# Side-chain changes in a minibinder against peptide deformylase

The starting design is a 63-residue helical minibinder, modelled with its N-terminal loop and second helix against peptide deformylase.

Target sequence: MKIVTYPDPVLKKKIAKVKEIGEQELNLVREMIETMLENNGVGLAANQIGVSRRVFVASPTMKRDDVLVLFNPRIIGKSGSVEDMEGCLSLPGITATVRRANTVVVEGWDINGKTQKIKATGLLARIIQHEVDHLNGKLFIHRLPFRERKKLLKEYFNKCG

Starting design: MQLPENPDALVAALTRIFEEGTPESQRLAVELARTRIEKASPEDRPAFERLLREFQEYLRRHQ

Here is the predicted structure of the unmutated complex.
């Protein structure tokens, strides 16, 4: 599937919860994993491929057999603070240092509809926070000071021009 | 989410993950380096091969 890029409106919307997991949702997950891996991503939210479903996929190792899939993810705990570099498939060509919690606890449904509660640290914690932001209509640039965000957006549009 | 595409920036990112110092972060950094070696262009591959060697040597010396 094709990744949508900023300023596509779907990237700015808070995405509604999934009510049930059926064949459409399972097909979506398969397409999301393929798209993420083909684009060398470590995470992808469904609205990044134009689909308004509250689901993300994450693979810190970038391997098909090592993918976290969560529907209706909700971060229920955060601790620590760490700055590190982030890029986004929906903002090609720019990266920035973003402050995130080092540890998160996230709840959501797996592909079988079973509730999972996951404690994540480090890169996986960063990916989870990044992808949940997408589902809430936020990009990583919205976590930056206004002046830095403005500078990065100018750079982004110059590259896309 | 993606990690930096620039090879130098990606090497730095993997190094920071490794330097977090937990067995899990070090295993992740090693695994990511291996994945990048498999996927990298011939031009970029040597940087990741060097990084992997440095990680493995550190682990050997400290284990």
């Amino acid at each position: 599937m094709k990744i949508v890029t900023y300023p596509d409106p779907v990237l700015k919307k808070k995405i509604a919860k999934v009510k049930e997991i059926g064949e459409q949702e399972l097909n979506l997950v398969r397409e999301m994993i393929e798209t993420m891996l083909e684009n060398n991503g470590v995470g992808l939210a469904a609205n990044q491929i134009g689909v308004s479903r509250r689901v993300f996929v994450a693979s810190p190792t970038m391997k098909r057999d090592d993918v976290l899939v969560l529907f209706n993810p909700r971060i229920i705990g955060k601790s620590g603070s760490v700055e590190d570099m982030e890029g986004c498939l929906s903002l090609p060509g720019i990266t920035a240092t973003v402050r995130r919690a080092n540890t998160v606890v996230v709840e959501g449904w797996d592909i079988n509809g079973k509730t999972q509660k996951i404690k994540a640290t480090g890169l996986l914690a960063r990916i989870i926070q990044h992808e949940v932001d997408h589902l809430n209509g936020k990009l990583f640039i919205h976590r930056l000071p206004f002046r830095e965000r403005k500078k990065l957006l100018k750079e982004y549009f110059n590259k896309c021009g | 989410m993606q990690l930096p595409e620039n090879p130098d920036a990606l090497v730095a990112a993997l190094t920071r993950i490794f330097e977090e110092g937990t067995p899990e972060s070090q295993r992740l950094a090693v695994e990511l380096a291996r994945t990048r070696i498999e996927k990298a262009s011939p031009e970029d591959r040597p940087a990741f091969e060097r990084l992997l060697r440095e990680f493995q040597e550190y682990l050997r010396r400290h284990q």

All structures and binding outcomes here are computed predictions, untested by experiment.

Binder Met1 forms backbone hydrogen bonds with target Val42, Gly43 and Glu131, and nestles among target Val42, Glu86, Arg126, Ile127 and His130. Binder Gln2 pairs its backbone with target Gly87, while Leu3 rests on target Val42. In helix 1, Arg16 forms a salt bridge with target Asp84. Helix 2 lays Leu28, Glu31, Leu32 and Thr35 along the target's Pro60–Lys63 loop.

Each step makes one or more changes to the parent, the best binder so far.

## Helix 1, the N-terminal loop and the face of helix 2

The binder with p.Ile17Met is predicted to match the parent, which is retained. Both side chains only graze target Leu123 from helix 1, so the exchange appears to offer nothing new.

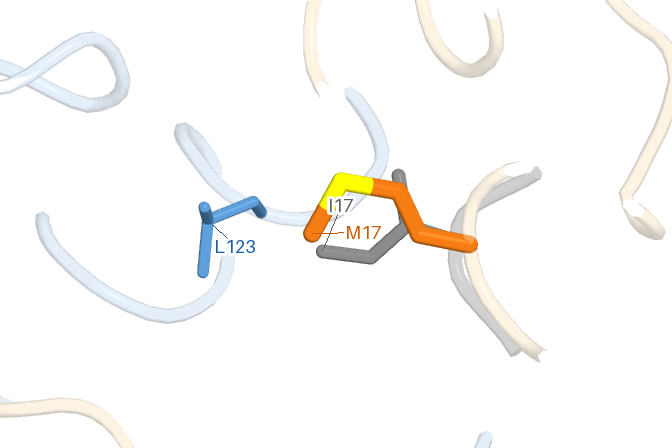
The p.Ile17Met site beside target Leu123, with the old side chain gray, the new one orange and the target residue blue. Only one of the repeated predictions is pictured each time, with dashes for its possible hydrogen bonds; a bond that most other predictions lack is treated as absent in the text.

The next change is p.Gln2Tyr, and the predicted hold on the target is far looser. Tyrosine keeps the backbone hydrogen bond to target Gly87 and still lies against target Gly87, Cys88 and Leu89. These contacts do not explain the loss.

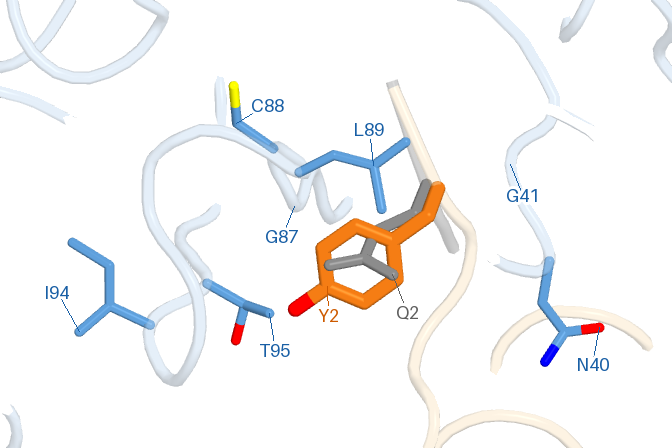
The p.Gln2Tyr site with target residues including Gly87, Cys88 and Leu89.

Incorporating p.Leu3Phe, p.Arg16Met and p.Leu28Met is expected to reduce affinity. Phe3 adds target Leu123 to its contact with Val42, Met16 touches target Asp84 without the former salt bridge, and Met28 loses target Thr61. Elsewhere, binder Pro4 and Ile17 settle against target Thr95 and Leu123, respectively, and binder Glu20 approaches the like-charged target Asp84. Poorer charge pairing may outweigh the added packing, but no single change can be blamed.

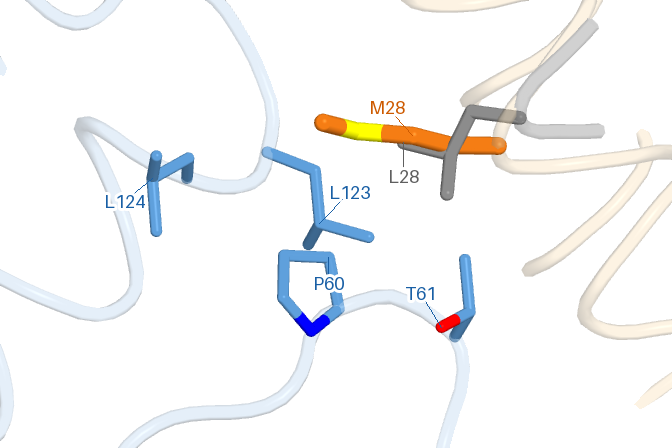
The p.Leu28Met site with target Pro60, Thr61, Leu123 and Leu124.

With p.Leu32Ala, the modelled binder grips the target far worse. Leucine reaches from helix 2 to target Thr61 and Met62, whereas alanine merely brushes target Pro60 and Thr61. A methyl group is probably too small to cover this loop.

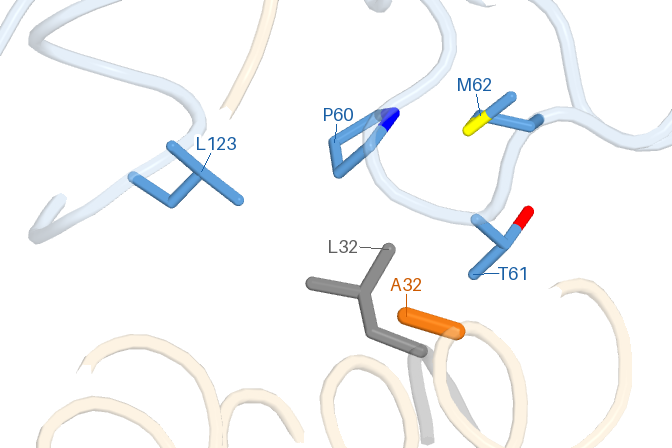
The p.Leu32Ala site with target Pro60, Thr61, Met62 and Leu123.

The binder with p.Leu3Tyr is predicted to underperform the parent by a wide margin. Residue 3 leaves target Val42 for Leu123, and neighbouring binder Gln2 loses its packing against target Gly87 and Cys88. The larger ring may pull the N-terminal loop out of position.

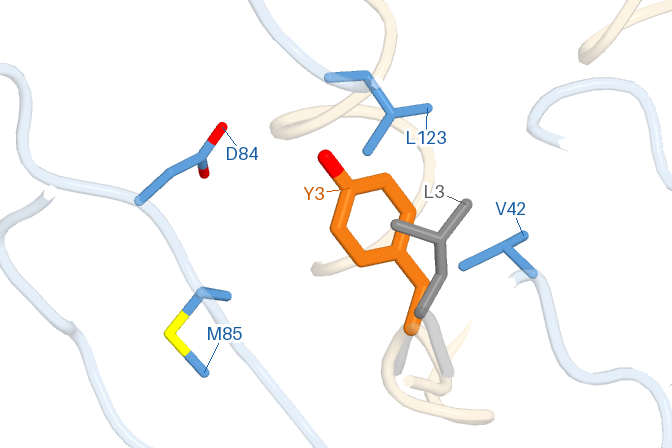
The p.Leu3Tyr site with target Val42, Asp84, Met85 and Leu123.

For p.Leu32Tyr, the computed hold is neither appreciably tighter nor looser, and the parent stays. Tyrosine keeps target Met62 and trades target Thr61 for Val42. Binder Leu3 loses its own contact with that valine, and binder Glu20 nears target Asp84. Position 32 seems to tolerate a large ring, with gains and losses perhaps cancelling.

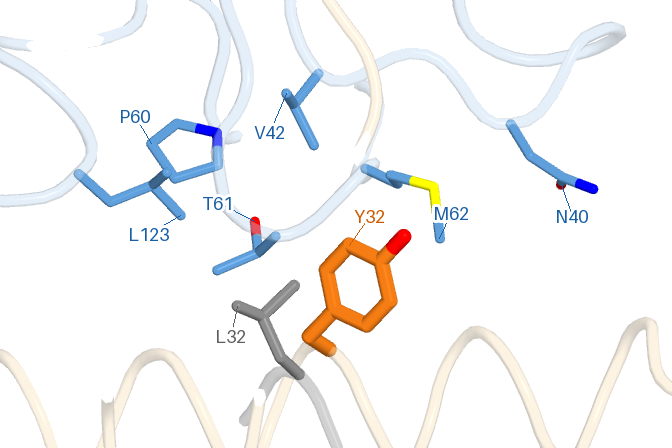
The p.Leu32Tyr site with target residues including Val42, Thr61 and Met62.

Introducing p.Ile17Arg lowers predicted affinity. Where isoleucine only skims target Leu123, arginine lies against it and forms a salt bridge with target Asp84. It also approaches the positive target Arg126, and that repulsion may cost more than the new contacts return.

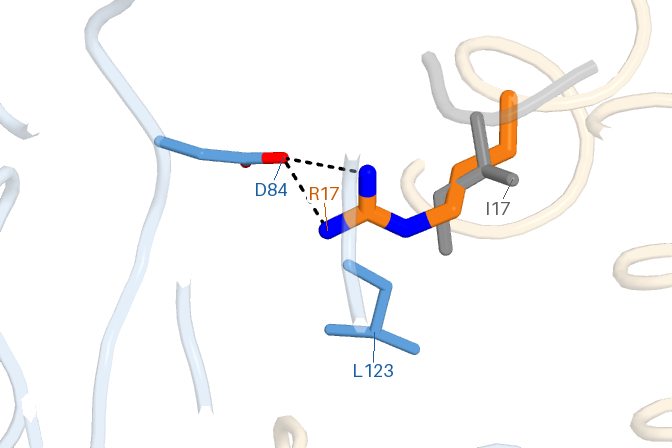
The p.Ile17Arg site with target Asp84 and Leu123.

With p.Leu3Lys, the binder is expected to grip far worse. The variant cannot be placed reliably on the target, so its contacts are unknown. A charged side chain plausibly makes a poor substitute for leucine against the nonpolar target Val42.

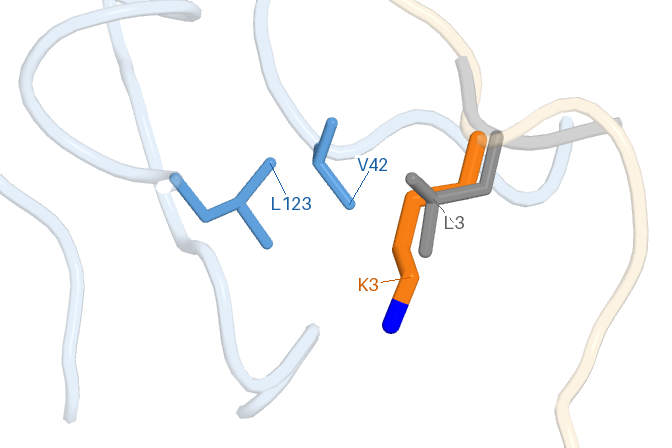
The p.Leu3Lys site with target Val42 and Leu123.

The binder with p.Glu5Gly falls short of the parent in predicted binding. Neither residue makes a lasting target contact from this loop position. Glycine may act indirectly, by making the N-terminal loop more flexible.

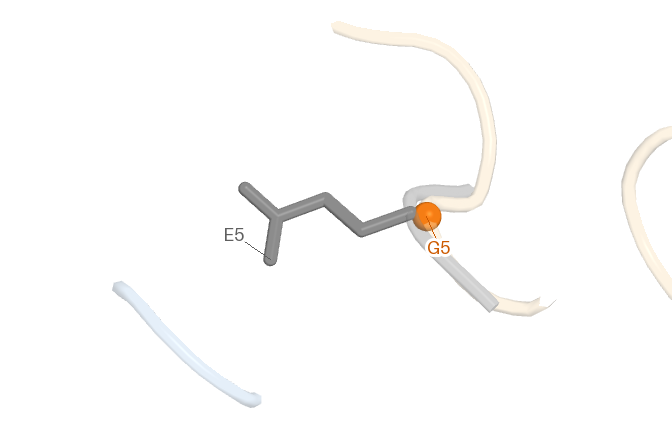
The p.Glu5Gly site, with no target residue near enough to be drawn.

The next step combines p.Glu31Trp, p.Leu32Gln and p.Arg36Met, and the modelled hold is far looser. In the parent, Glu31 touches target Thr61 and pairs with Lys63, Leu32 covers target Thr61 and Met62, and Arg36 just reaches target Asn40 and Met62. The variant has no dependable bound arrangement, and the three effects cannot be separated.

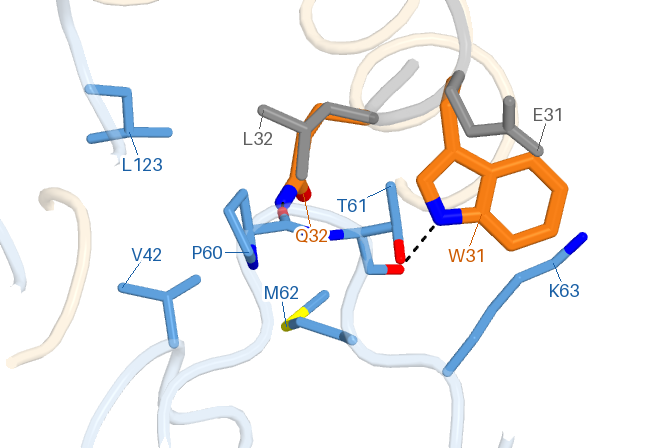
The p.Leu32Gln and p.Glu31Trp sites with target residues including Thr61, Met62 and Lys63.

Incorporating p.Met1Leu, p.Gln2Ser and p.Leu32Val is predicted to reduce affinity sharply. The N-terminal backbone hydrogen bonds survive, but Leu1 loses target Ile127, and Ser2 retains packing only with target Leu89. Val32 gives up target Met62 and only grazes Pro60 and Thr61. All three side chains have a shorter reach, which suggests that backbone pairing cannot make up for lost packing.

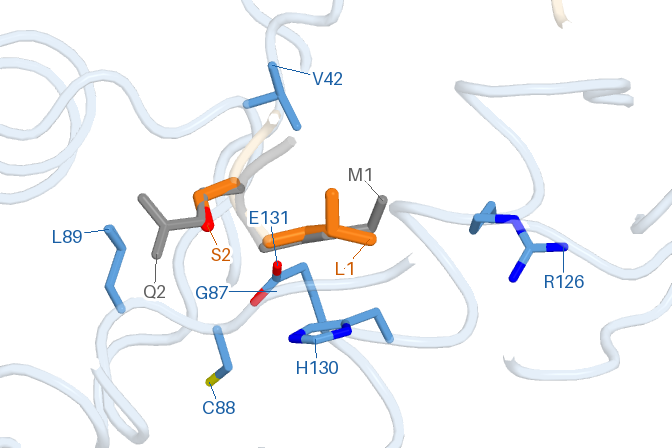
The p.Met1Leu and p.Gln2Ser sites with target residues including Val42, Gly87, Leu89 and His130.

## Helix 2 and the surrounding positions

The parent is still the starting design. With p.Arg36Phe, the binder is predicted to grip the target better, and it becomes the new parent. Arginine only skims target Asn40 and Met62, whereas phenylalanine rests against Met62. An aromatic ring suits methionine's nonpolar, sulfur-containing side chain, which may explain a gain despite the loss of the salt bridge between binder Glu31 and target Lys63.

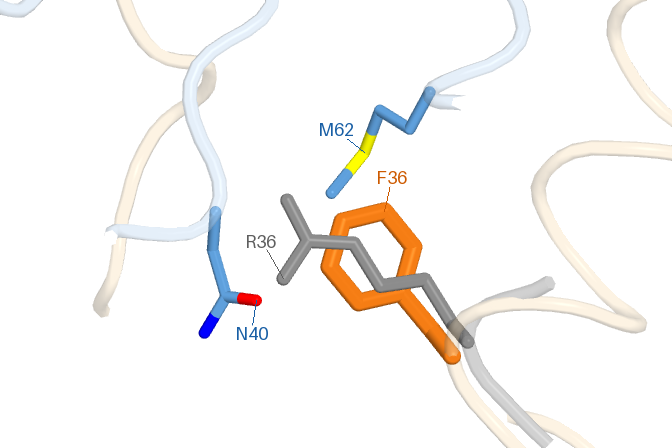
The p.Arg36Phe site with target Asn40 and Met62.

The binder with p.Leu28Met, p.Thr35Ser and p.Glu57Asp is predicted to outbind this parent, and all three changes are carried forward. Met28 keeps target Pro60 and Thr61 but releases Leu123. Thr35 lies against target Met62 in the parent, while Ser35 instead hydrogen-bonds to the backbone of target Thr61. Residue 57, in helix 3, has no persistent target contact in either form. Binder Leu32 also gains target Pro60, and binder Lys39 hydrogen-bonds to the backbone of target Leu37. Helix 2 may be better seated, although this step alone cannot apportion the credit.

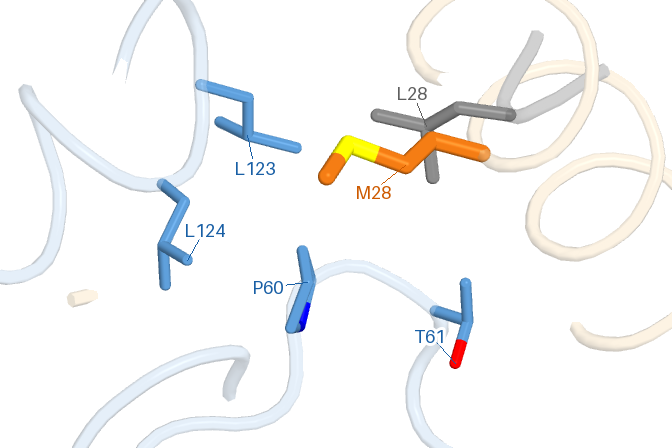
The p.Leu28Met site with target Pro60, Thr61, Leu123 and Leu124.

For p.Leu3Ile, p.Glu31Gln and p.Leu32His together, the computed hold is far looser. The parent sets Leu3 on target Val42, Glu31 on target Thr61, and Leu32 across target Pro60, Thr61 and Met62. No trustworthy placement emerges for the variant. Disturbing both leucine contacts at once is a possible cause.

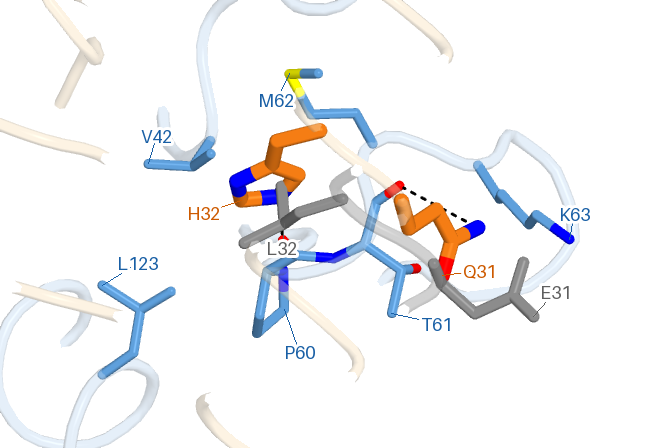
The p.Leu32His and p.Glu31Gln sites with target residues including Pro60, Thr61 and Met62.

Introducing the reversion p.Met28Leu is expected to reduce affinity, so Met28 stays. Leucine regains target Leu123 while keeping Pro60 and Thr61, and the contacts therefore do not account for the decline. This isolated change nevertheless shows that methionine is favored in this parent, perhaps because its flexible chain fits the target loop more easily.

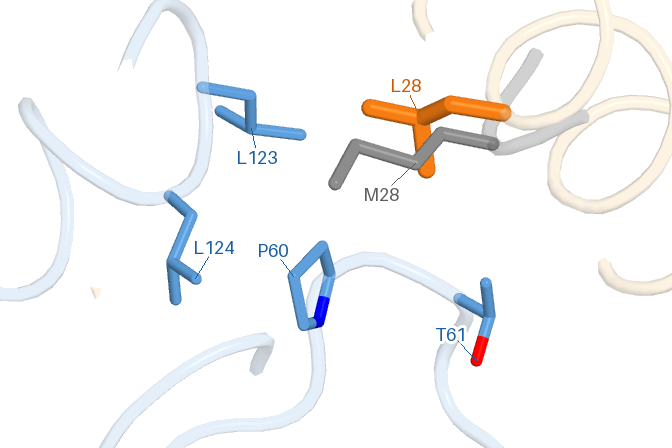
The p.Met28Leu site with target Pro60, Thr61, Leu123 and Leu124.

## The periphery: helix 3 and Pro4

With p.Glu54Arg, the modelled binder grips about as well as the parent, which is kept. Neither side chain consistently engages the target from helix 3, so the charge reversal probably has little to act on.

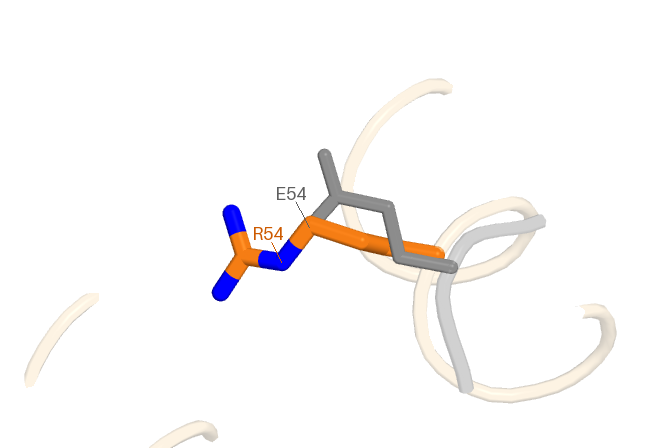
The p.Glu54Arg site, with no target residue near enough to be drawn.

The binder with p.Pro4Met is predicted to underperform the parent. Proline lightly touches target Met85 and Thr95, while methionine makes fuller contact with Met85. Proline's restraint on the binder's loop may matter more than that extra packing.

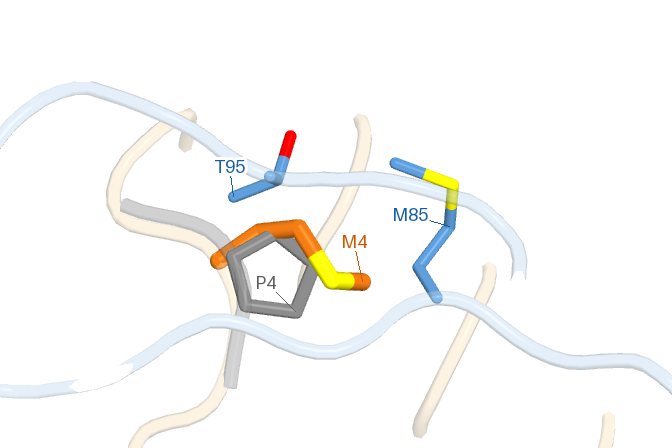
The p.Pro4Met site with target Met85 and Thr95.

## The interface as a whole

The best design carries p.Leu28Met, p.Thr35Ser, p.Arg36Phe and p.Glu57Asp. Its interface is modelled with confidence, and its predicted binding is far better than that of the starting design.

Final design: MQLPENPDALVAALTRIFEEGTPESQRMAVELARSFIEKASPEDRPAFERLLREFQDYLRRHQ

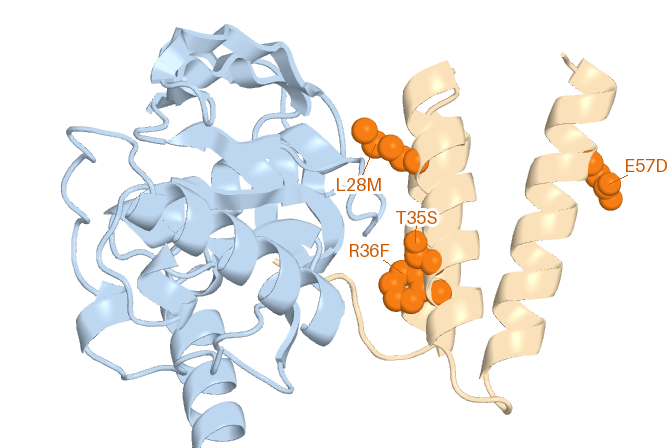
The final complex, with the target pale blue, the binder pale orange and the side chains that differ from the start as orange spheres.

The predictions favor a binder that engages two regions. At the N-terminus, Met1 and Gln2 combine backbone hydrogen bonds with side-chain packing, and Leu3 supplies an aliphatic contact with target Val42, followed by Pro4 and Glu5. Along the target's Pro60–Met62 stretch, they favor flexible Met28, a large residue such as leucine at position 32, and aromatic Phe36. Hydrogen-bonding Ser35 fits here too, although its own contribution is untested. Around these regions, binder Arg16, Arg27 and Glu38 form salt bridges with target Asp84, Asp66 and Lys63, respectively, and binder Lys39 hydrogen-bonds to target Leu37 and Asn40.

The predictions disfavor tyrosine at binder position 2, tyrosine or lysine at 3, methionine at 4, glycine at 5, arginine at 17 and alanine at 32. They also caution against judging a change by added contacts alone, since fuller contact at positions 4, 17 and 28 accompanies weaker predicted binding.